Q: The target is a bacterial antibiotic biosynthesis monooxygenase.

Target sequence: MNDGTESPFRDLGLNGRKSKAPLGIGVLEVAILNVKAGLSADFEKAFNEAQKIISSMDGYISHQLKKCIEEADKYILLVNWETLEAHTEGFRGSEAYQDWKKLLHHFYDPFPTVEHYITP

Starting minibinder sequence: LPLAELAQAIEALDELLEAMQQEIDAAIRQLLQQGNGGQGARQQRQNIRRLKRRYYRYYRRYNRLLDEYYRRLRRRRARSGRRRRYSQ

In silico complex, binder last:
């Protein structure tokens, strides 16, 4: 990434030409994922396929899946969107989202609460 | 319930959960547009918490039905023929 001049990630020192939502503000989607015991390897394989879906969506910027050191079968999913609506209306309203659900949602117990964060 | 009717109940709950999610998302959008201070924002945050609590409660029911559905699929396959276990 280049210097931060045009990106909603300017505070991170990024200078990407990726985000250009003039009236929207970048949003970080955060979900803590508790995967059913014994299914983490299968979950990770499914996520490798599913991430191709979310990364193709309009308004998607980037994502990270991280595994918790302290607890087995626990992850955090971080997704950067150009706007709240890119996630909540674009992705969630798409046929692609149905494929995402089919691949991933059966792994979770409990189902994660999703939160959205903005630069203060 | 027969397996097909259980699948239909699961689908109906999925649709209800999607509608509830849309209500939550709209409330979040309004809160973002209003800013984070004042009485209106405080009330909207309380409303979002209430909506999420209801959503989570229904999601637990959805998960229980889904677990039962897959349990029945495993039993059906063990006895005879079978269909795909994740039929929408």
């Amino acid at each position: 990434m280049n210097d931060g001049t045009e990106s909603p990630f300017r505070d991170l020192g990024l200078n990407g030409r990726k985000s250009k939502a003039p009236l929207g503000i970048g949003v970080l989607e955060v979900a803590i994922l508790n995967v059913k015991a014994g299914l983490s390897a299968d979950f990770e394989k499914a996520f490798n396929e599913a991430q191709k879906i979310i990364s193709s969506m309009d308004g998607y910027i980037s994502h990270q899946l991280k595994k918790c050191i302290e607890e087995a079968d626990k992850y955090i999913l971080l997704v950067n969107w150009e706007t709240l609506e890119a996630h909540t209306e674009g992705f969630r309203g798409s046929e692609a989202y149905q494929d995402w659900k089919k691949l991933l949602h059966h792994f979770y117990d409990p189902f994660p609460t999703v939160e959205h964060y903005i630069t203060p | 319930l027969p397996l097909a009717e259980l699948a239909q109940a699961i689908e109906a709950l999925d649709e209800l959960l999607e509608a509830m999610q849309q209500e939550i998302d709209a409330a979040i959008r309004q809160l973002l547009q209003q800013g984070n201070g004042g009485q209106g924002a405080r009330q909207q945050r309380q409303n979002i918490r209430r909506l999420k609590r209801r959503y989570y409660r229904y999601y637990r029911r959805y998960n229980r039905l889904l677990d039962e559905y897959y349990r029945r699929l495993r039993r059906r396959r063990a006895r005879s023929g079978r269909r795909r276990r994740y039929s929408q």

A: Every structure and effect described here rests on a computed prediction of the interface, not on measurement.

Q: Say whether N63L in the binder raises predicted binding.

A: It doesn't; it lowers it. Asn63, on helix 2, only grazes the target's Tyr108 and Phe111, yet with leucine the binder cannot be placed reliably. Such light contacts don't explain the loss.

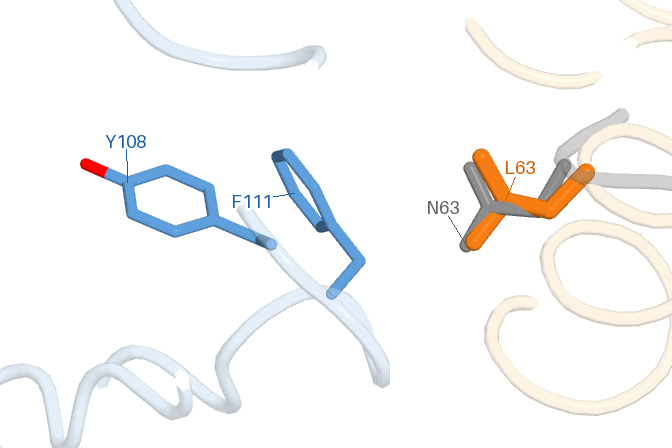
N63L beside target Tyr108 and Phe111, with the old side chain gray, the new one orange and target residues blue. Only one of the repeated predictions is pictured each time, with dashes for its possible hydrogen bonds; some don't hold up in repeat predictions, and the text doesn't count them.

Q: Is the K52M variant expected to keep, gain or lose binding?

A: Likely to lose a great deal. The binder's Lys52 hydrogen-bonds to the backbone of target Val114. Methionine cannot donate that bond, which may be one reason no dependable pose emerges.

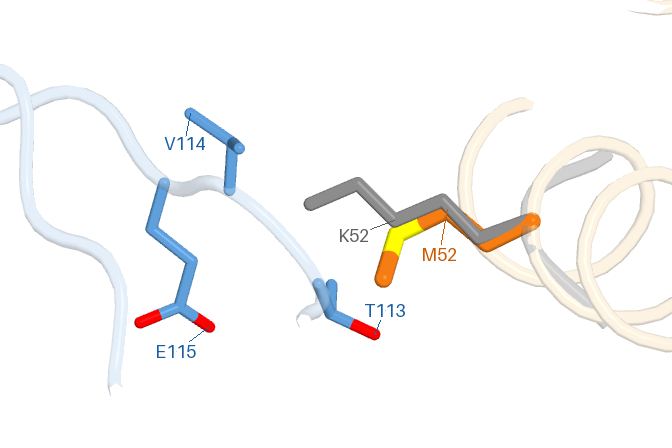
K52M, laid onto the earlier pose, near target Thr113, Val114 and Glu115.

Q: Is a variant with I28V, K52T and Y59V worth pursuing?

A: No, it is predicted to bind far worse. The edits shorten three side chains that meet the target's Leu84, Val114 and Phe111, respectively, and the binder's placement becomes uncertain. No single edit can be blamed.

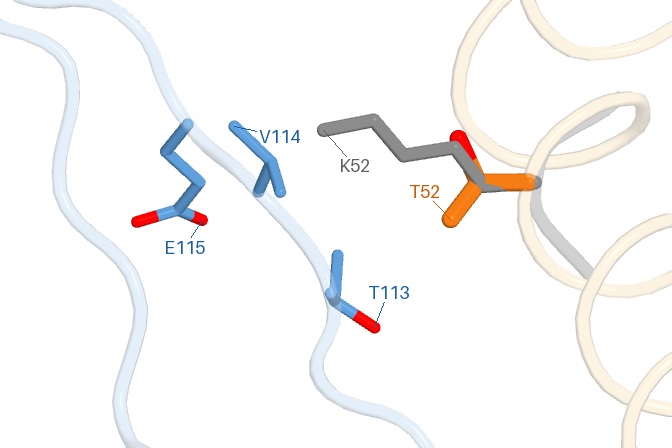
K52T, laid onto the earlier pose, near target Thr113, Val114 and Glu115.

Q: Say whether E18R with K52Q raises predicted binding.

A: It doesn't; it lowers it sharply. Glu18, on binder helix 1, hydrogen-bonds to target Gln98 and forms a salt bridge with Lys101. Arginine might repel that lysine, but Lys52 changes too, and there is no trustworthy pose to inspect.

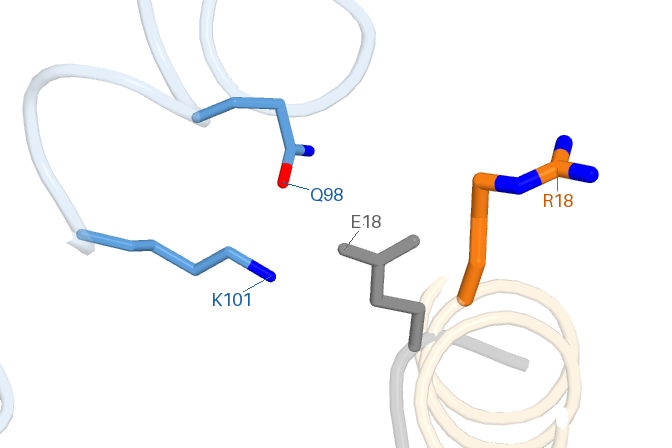
E18R beside target Gln98 and Lys101.

Q: Should Y56Q keep, gain or lose binding?

A: Likely to gain, and it becomes the running best. The binder's Tyr56 only brushes target Phe111, whereas glutamine hydrogen-bonds to that residue's backbone and to Thr113. A flexible amide seems to suit this loop's exposed polar groups.

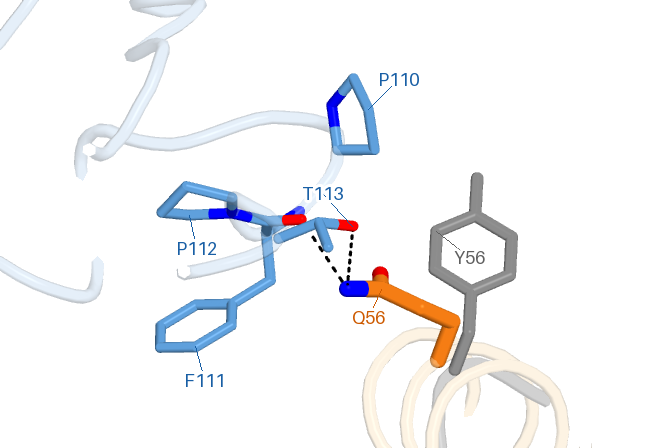
Y56Q beside target Pro110, Phe111, Pro112 and Thr113.

Q: Is adding K52E, Y59F and L66F worth pursuing?

A: Yes, modelled binding improves, and all three carry forward. Phe66 rests against target His106, where leucine had no lasting contact, and Phe59 still meets target Phe111. Glu52 gives up the bond to Val114, so that bond is dispensable here. Elsewhere, binder Asn63 gains a hydrogen bond to Lys36, while Asp25 and Gln56 settle against target Arg92 and Phe111. The credit belongs to the set.

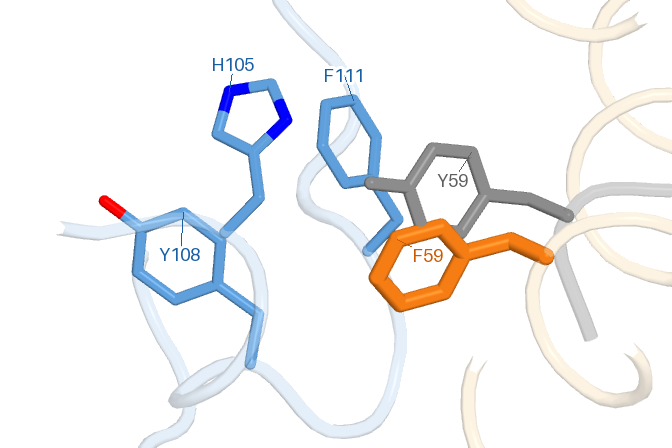
Y59F beside target His105, Tyr108 and Phe111.

Q: Say whether D25E with E52Q raises predicted binding.

A: It doesn't; it lowers it greatly. Glu25 keeps aspartate's contacts with target Thr88 and Arg92, salt bridge included, and binder residue 52 still only skims Thr113 and Val114. The contacts leave this drop unexplained.

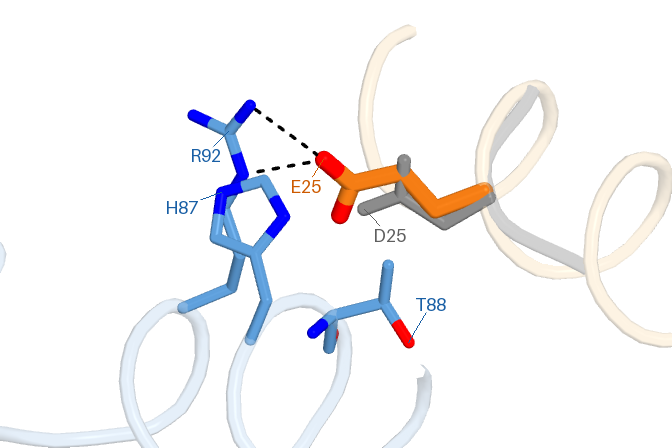
D25E beside target His87, Thr88 and Arg92.

Q: Is I28F expected to keep, gain or lose binding?

A: Likely to lose it. The binder's Ile28 nestles against target Leu84, while phenylalanine finds no steady partner, perhaps because the ring fits poorly. Binder Arg29 also loses touch with Glu85, although Phe59 picks up target Tyr108.

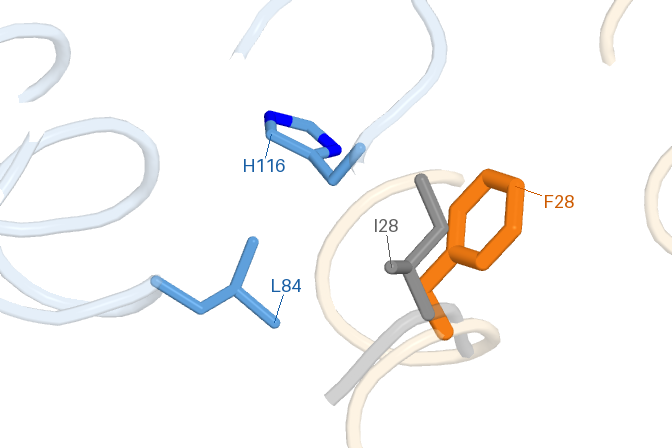
I28F beside target Leu84 and His116.

Q: Is Q21M worth pursuing?

A: Not for binding, which is predicted to stay about the same. Methionine keeps glutamine's contact with target Arg92 and adds Phe111, and binder Phe59 reaches Tyr108. The extra packing brings no evident benefit, so Gln21 stays.

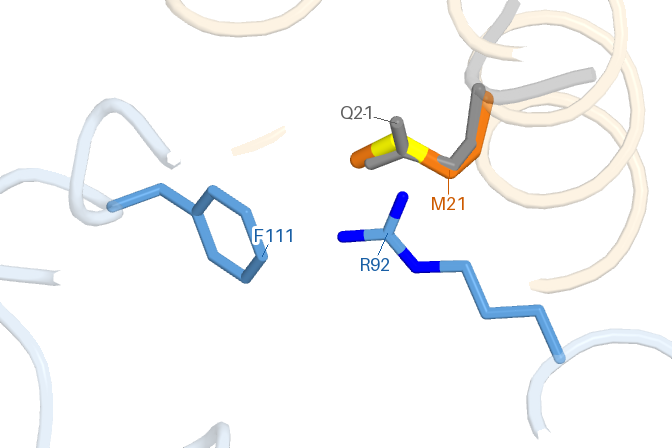
Q21M beside target Arg92 and Phe111.

Q: Say whether Q21L with F66L raises predicted binding.

A: It doesn't; it falls steeply. Leu21 still lies against target Arg92, and Leu66 against His106. Losing a polar amide beside arginine, or an aromatic ring beside histidine, could matter, but the trial cannot separate them.

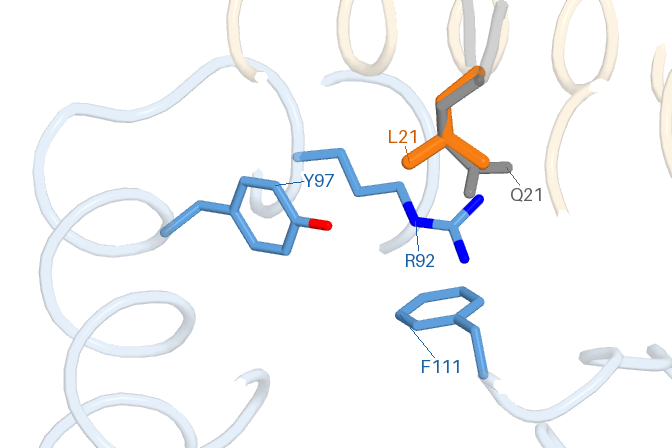
Q21L beside target Arg92, Tyr97 and Phe111.

Q: Should D25L with F66Y keep, gain or lose binding?

A: Likely to lose heavily. Leu25 still touches target Thr88 and Arg92 but cannot form the salt bridge, while Tyr66 stays on His106. Binder Gln21 gains hydrogen bonds to Arg92 and Tyr97, but helix 1 loses its bond to Gln98 and some packing against Leu84 and Glu85. The missing charge is a plausible cause, though not an isolated one.

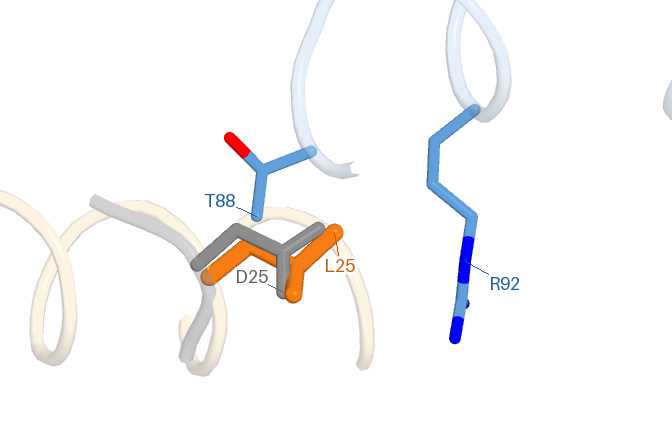
D25L beside target Thr88 and Arg92.

Q: Is R29V with Y62W worth pursuing?

A: Yes, it is predicted to bind better, and both edits join the running best. Val29 keeps contact with target Leu84 and Glu85, giving up arginine's hydrogen bond to Thr88 and salt bridge with Glu89. Trp62 reaches target His106, where tyrosine had no stable contact. The larger ring may outweigh the lost polar bonds, or valine may itself help.

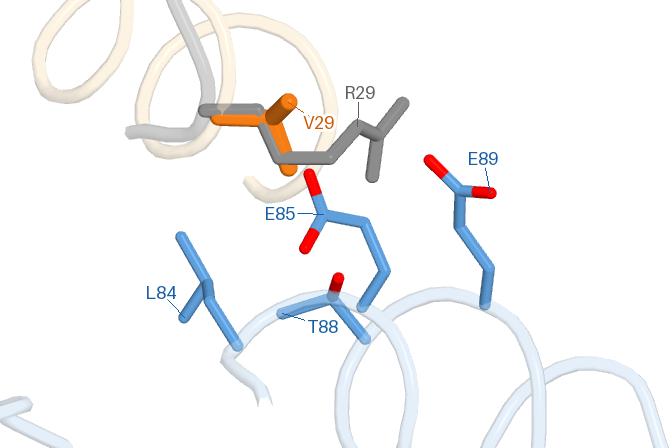
R29V beside target Leu84, Glu85, Thr88 and Glu89.

Q: Say whether E18D raises predicted binding.

A: It does, and it carries forward. Aspartate makes the same hydrogen bond to target Gln98 and salt bridge with Lys101. The contacts don't explain the gain, though a shorter side chain may sacrifice less freedom in making them.

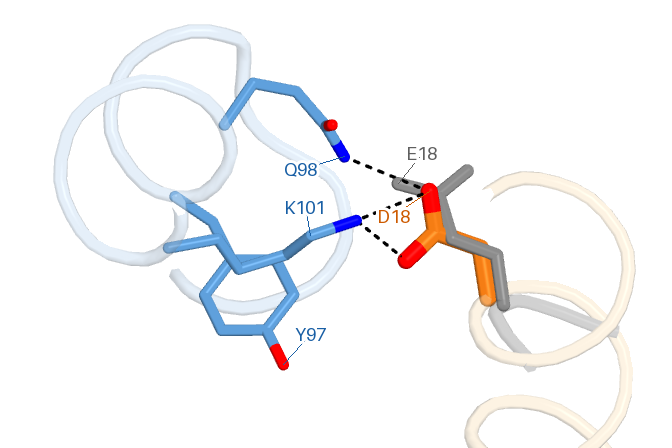
E18D beside target Tyr97, Gln98 and Lys101.

Q: On this running best, is N63L expected to keep, gain or lose binding?

A: Likely to keep it, and Asn63 stays. Leucine trades hydrogen bonds to target Lys36 and the Tyr108 backbone for packing against Lys36, His106 and Asp109, while binder Phe59 loses Tyr108. The same edit hurts the starting design, so the surrounding interface may now be more forgiving.

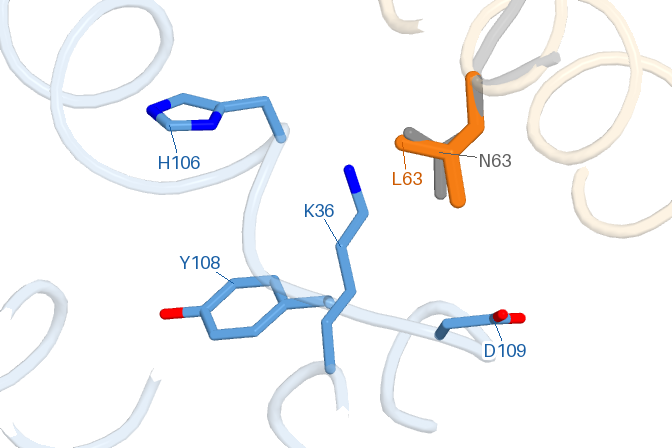
N63L beside target Lys36, His106, Tyr108 and Asp109.

Q: Is Q39E worth pursuing?

A: Not for binding; the prediction is essentially unchanged, and the edit is dropped. Neither side chain engages the target steadily, so the added charge presumably has no partner there.

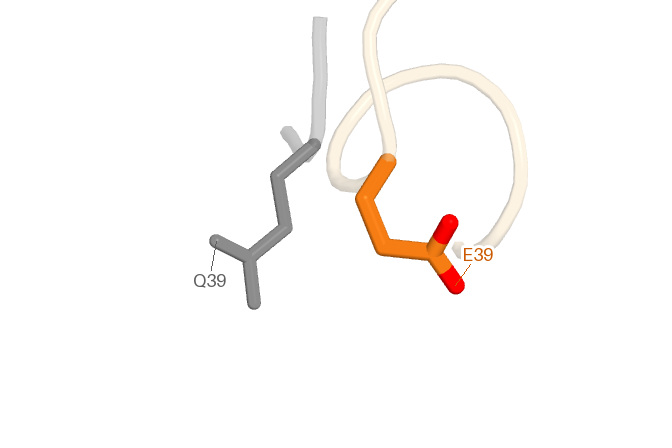
Q39E, with no target residue close enough to draw.

Q: Say whether W62Y raises predicted binding.

A: It doesn't; it lowers it. In the running best, Trp62 lies against target His105 and His106, and tyrosine holds neither. This reversal isolates tryptophan's value, which probably comes from its broader ring.

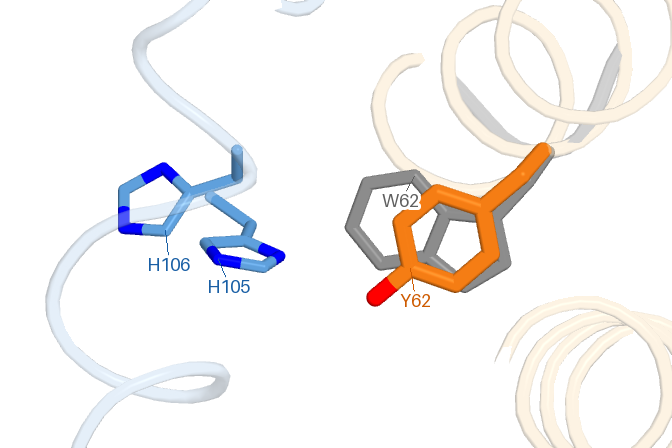
W62Y beside target His105 and His106.

Q: Should F59M with F66M keep, gain or lose binding?

A: Likely to lose it. Binder Phe59 meets His105, Tyr108 and Phe111, but Met59 retains only Phe111, and Met66 hardly reaches target His106. Flat rings appear to suit this aromatic surface better than flexible chains, though each edit's share is unknown.

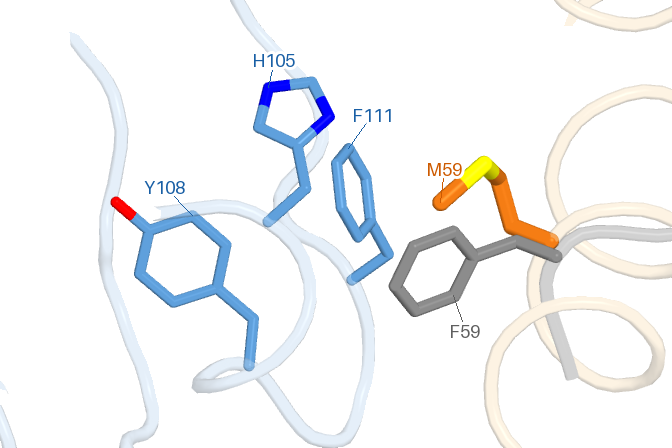
F59M beside target His105, Tyr108 and Phe111.

Q: Is R77A worth pursuing?

A: Not for binding, which is computed to be about level. Neither arginine nor alanine at this helix 2 position has a lasting target contact, and Arg77 stays.

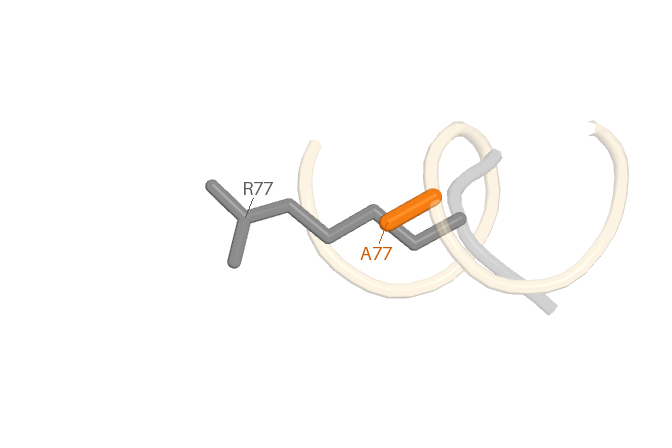
R77A, with no target residue close enough to draw.

Q: Which design is best overall?

A: The one carrying E18D, R29V, K52E, Y56Q, Y59F, Y62W and L66F. It is predicted to bind far better than the start, with a confidently modelled interface.

Final sequence: LPLAELAQAIEALDELLDAMQQEIDAAIVQLLQQGNGGQGARQQRQNIRRLERRYQRYFRRWNRLFDEYYRRLRRRRARSGRRRRYSQ

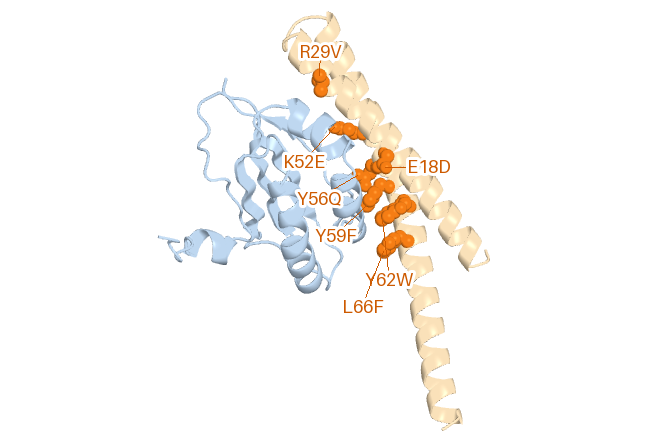
The final complex, with the target pale blue, the binder pale orange and side chains that differ from the start as orange spheres.

Q: What does this target want from a binder?

A: On helix 1, the predictions favor acids facing the target's basic residues: Asp14 and Asp18 at Lys101, and Asp25 at Arg92, with binder Gln21 alongside. Aspartate beats glutamate at position 18. The aliphatic Ile28, Val29 and Leu32 cover target Leu84.

On helix 2, they favor aromatic rings, with Tyr55, Phe59, Trp62 and Phe66 spread over the target's His105, His106, Tyr108 and Phe111. Polar residues complete that face: Gln56 bonds to the backbone of target Phe111, while Asn63 and Asp67 engage target Lys36.

They disfavor a bulky ring at binder position 28 and a smaller one at 62. Combined edits also argue, less directly, against a positive charge at 18, replacing Asp25, or removing the rings at 59 and 66. Position 52 calls for care, since methionine alone fares badly and glutamate appears only within a successful combination. Extra nonpolar contact at 21 and edits away from the interface offer no predicted gain.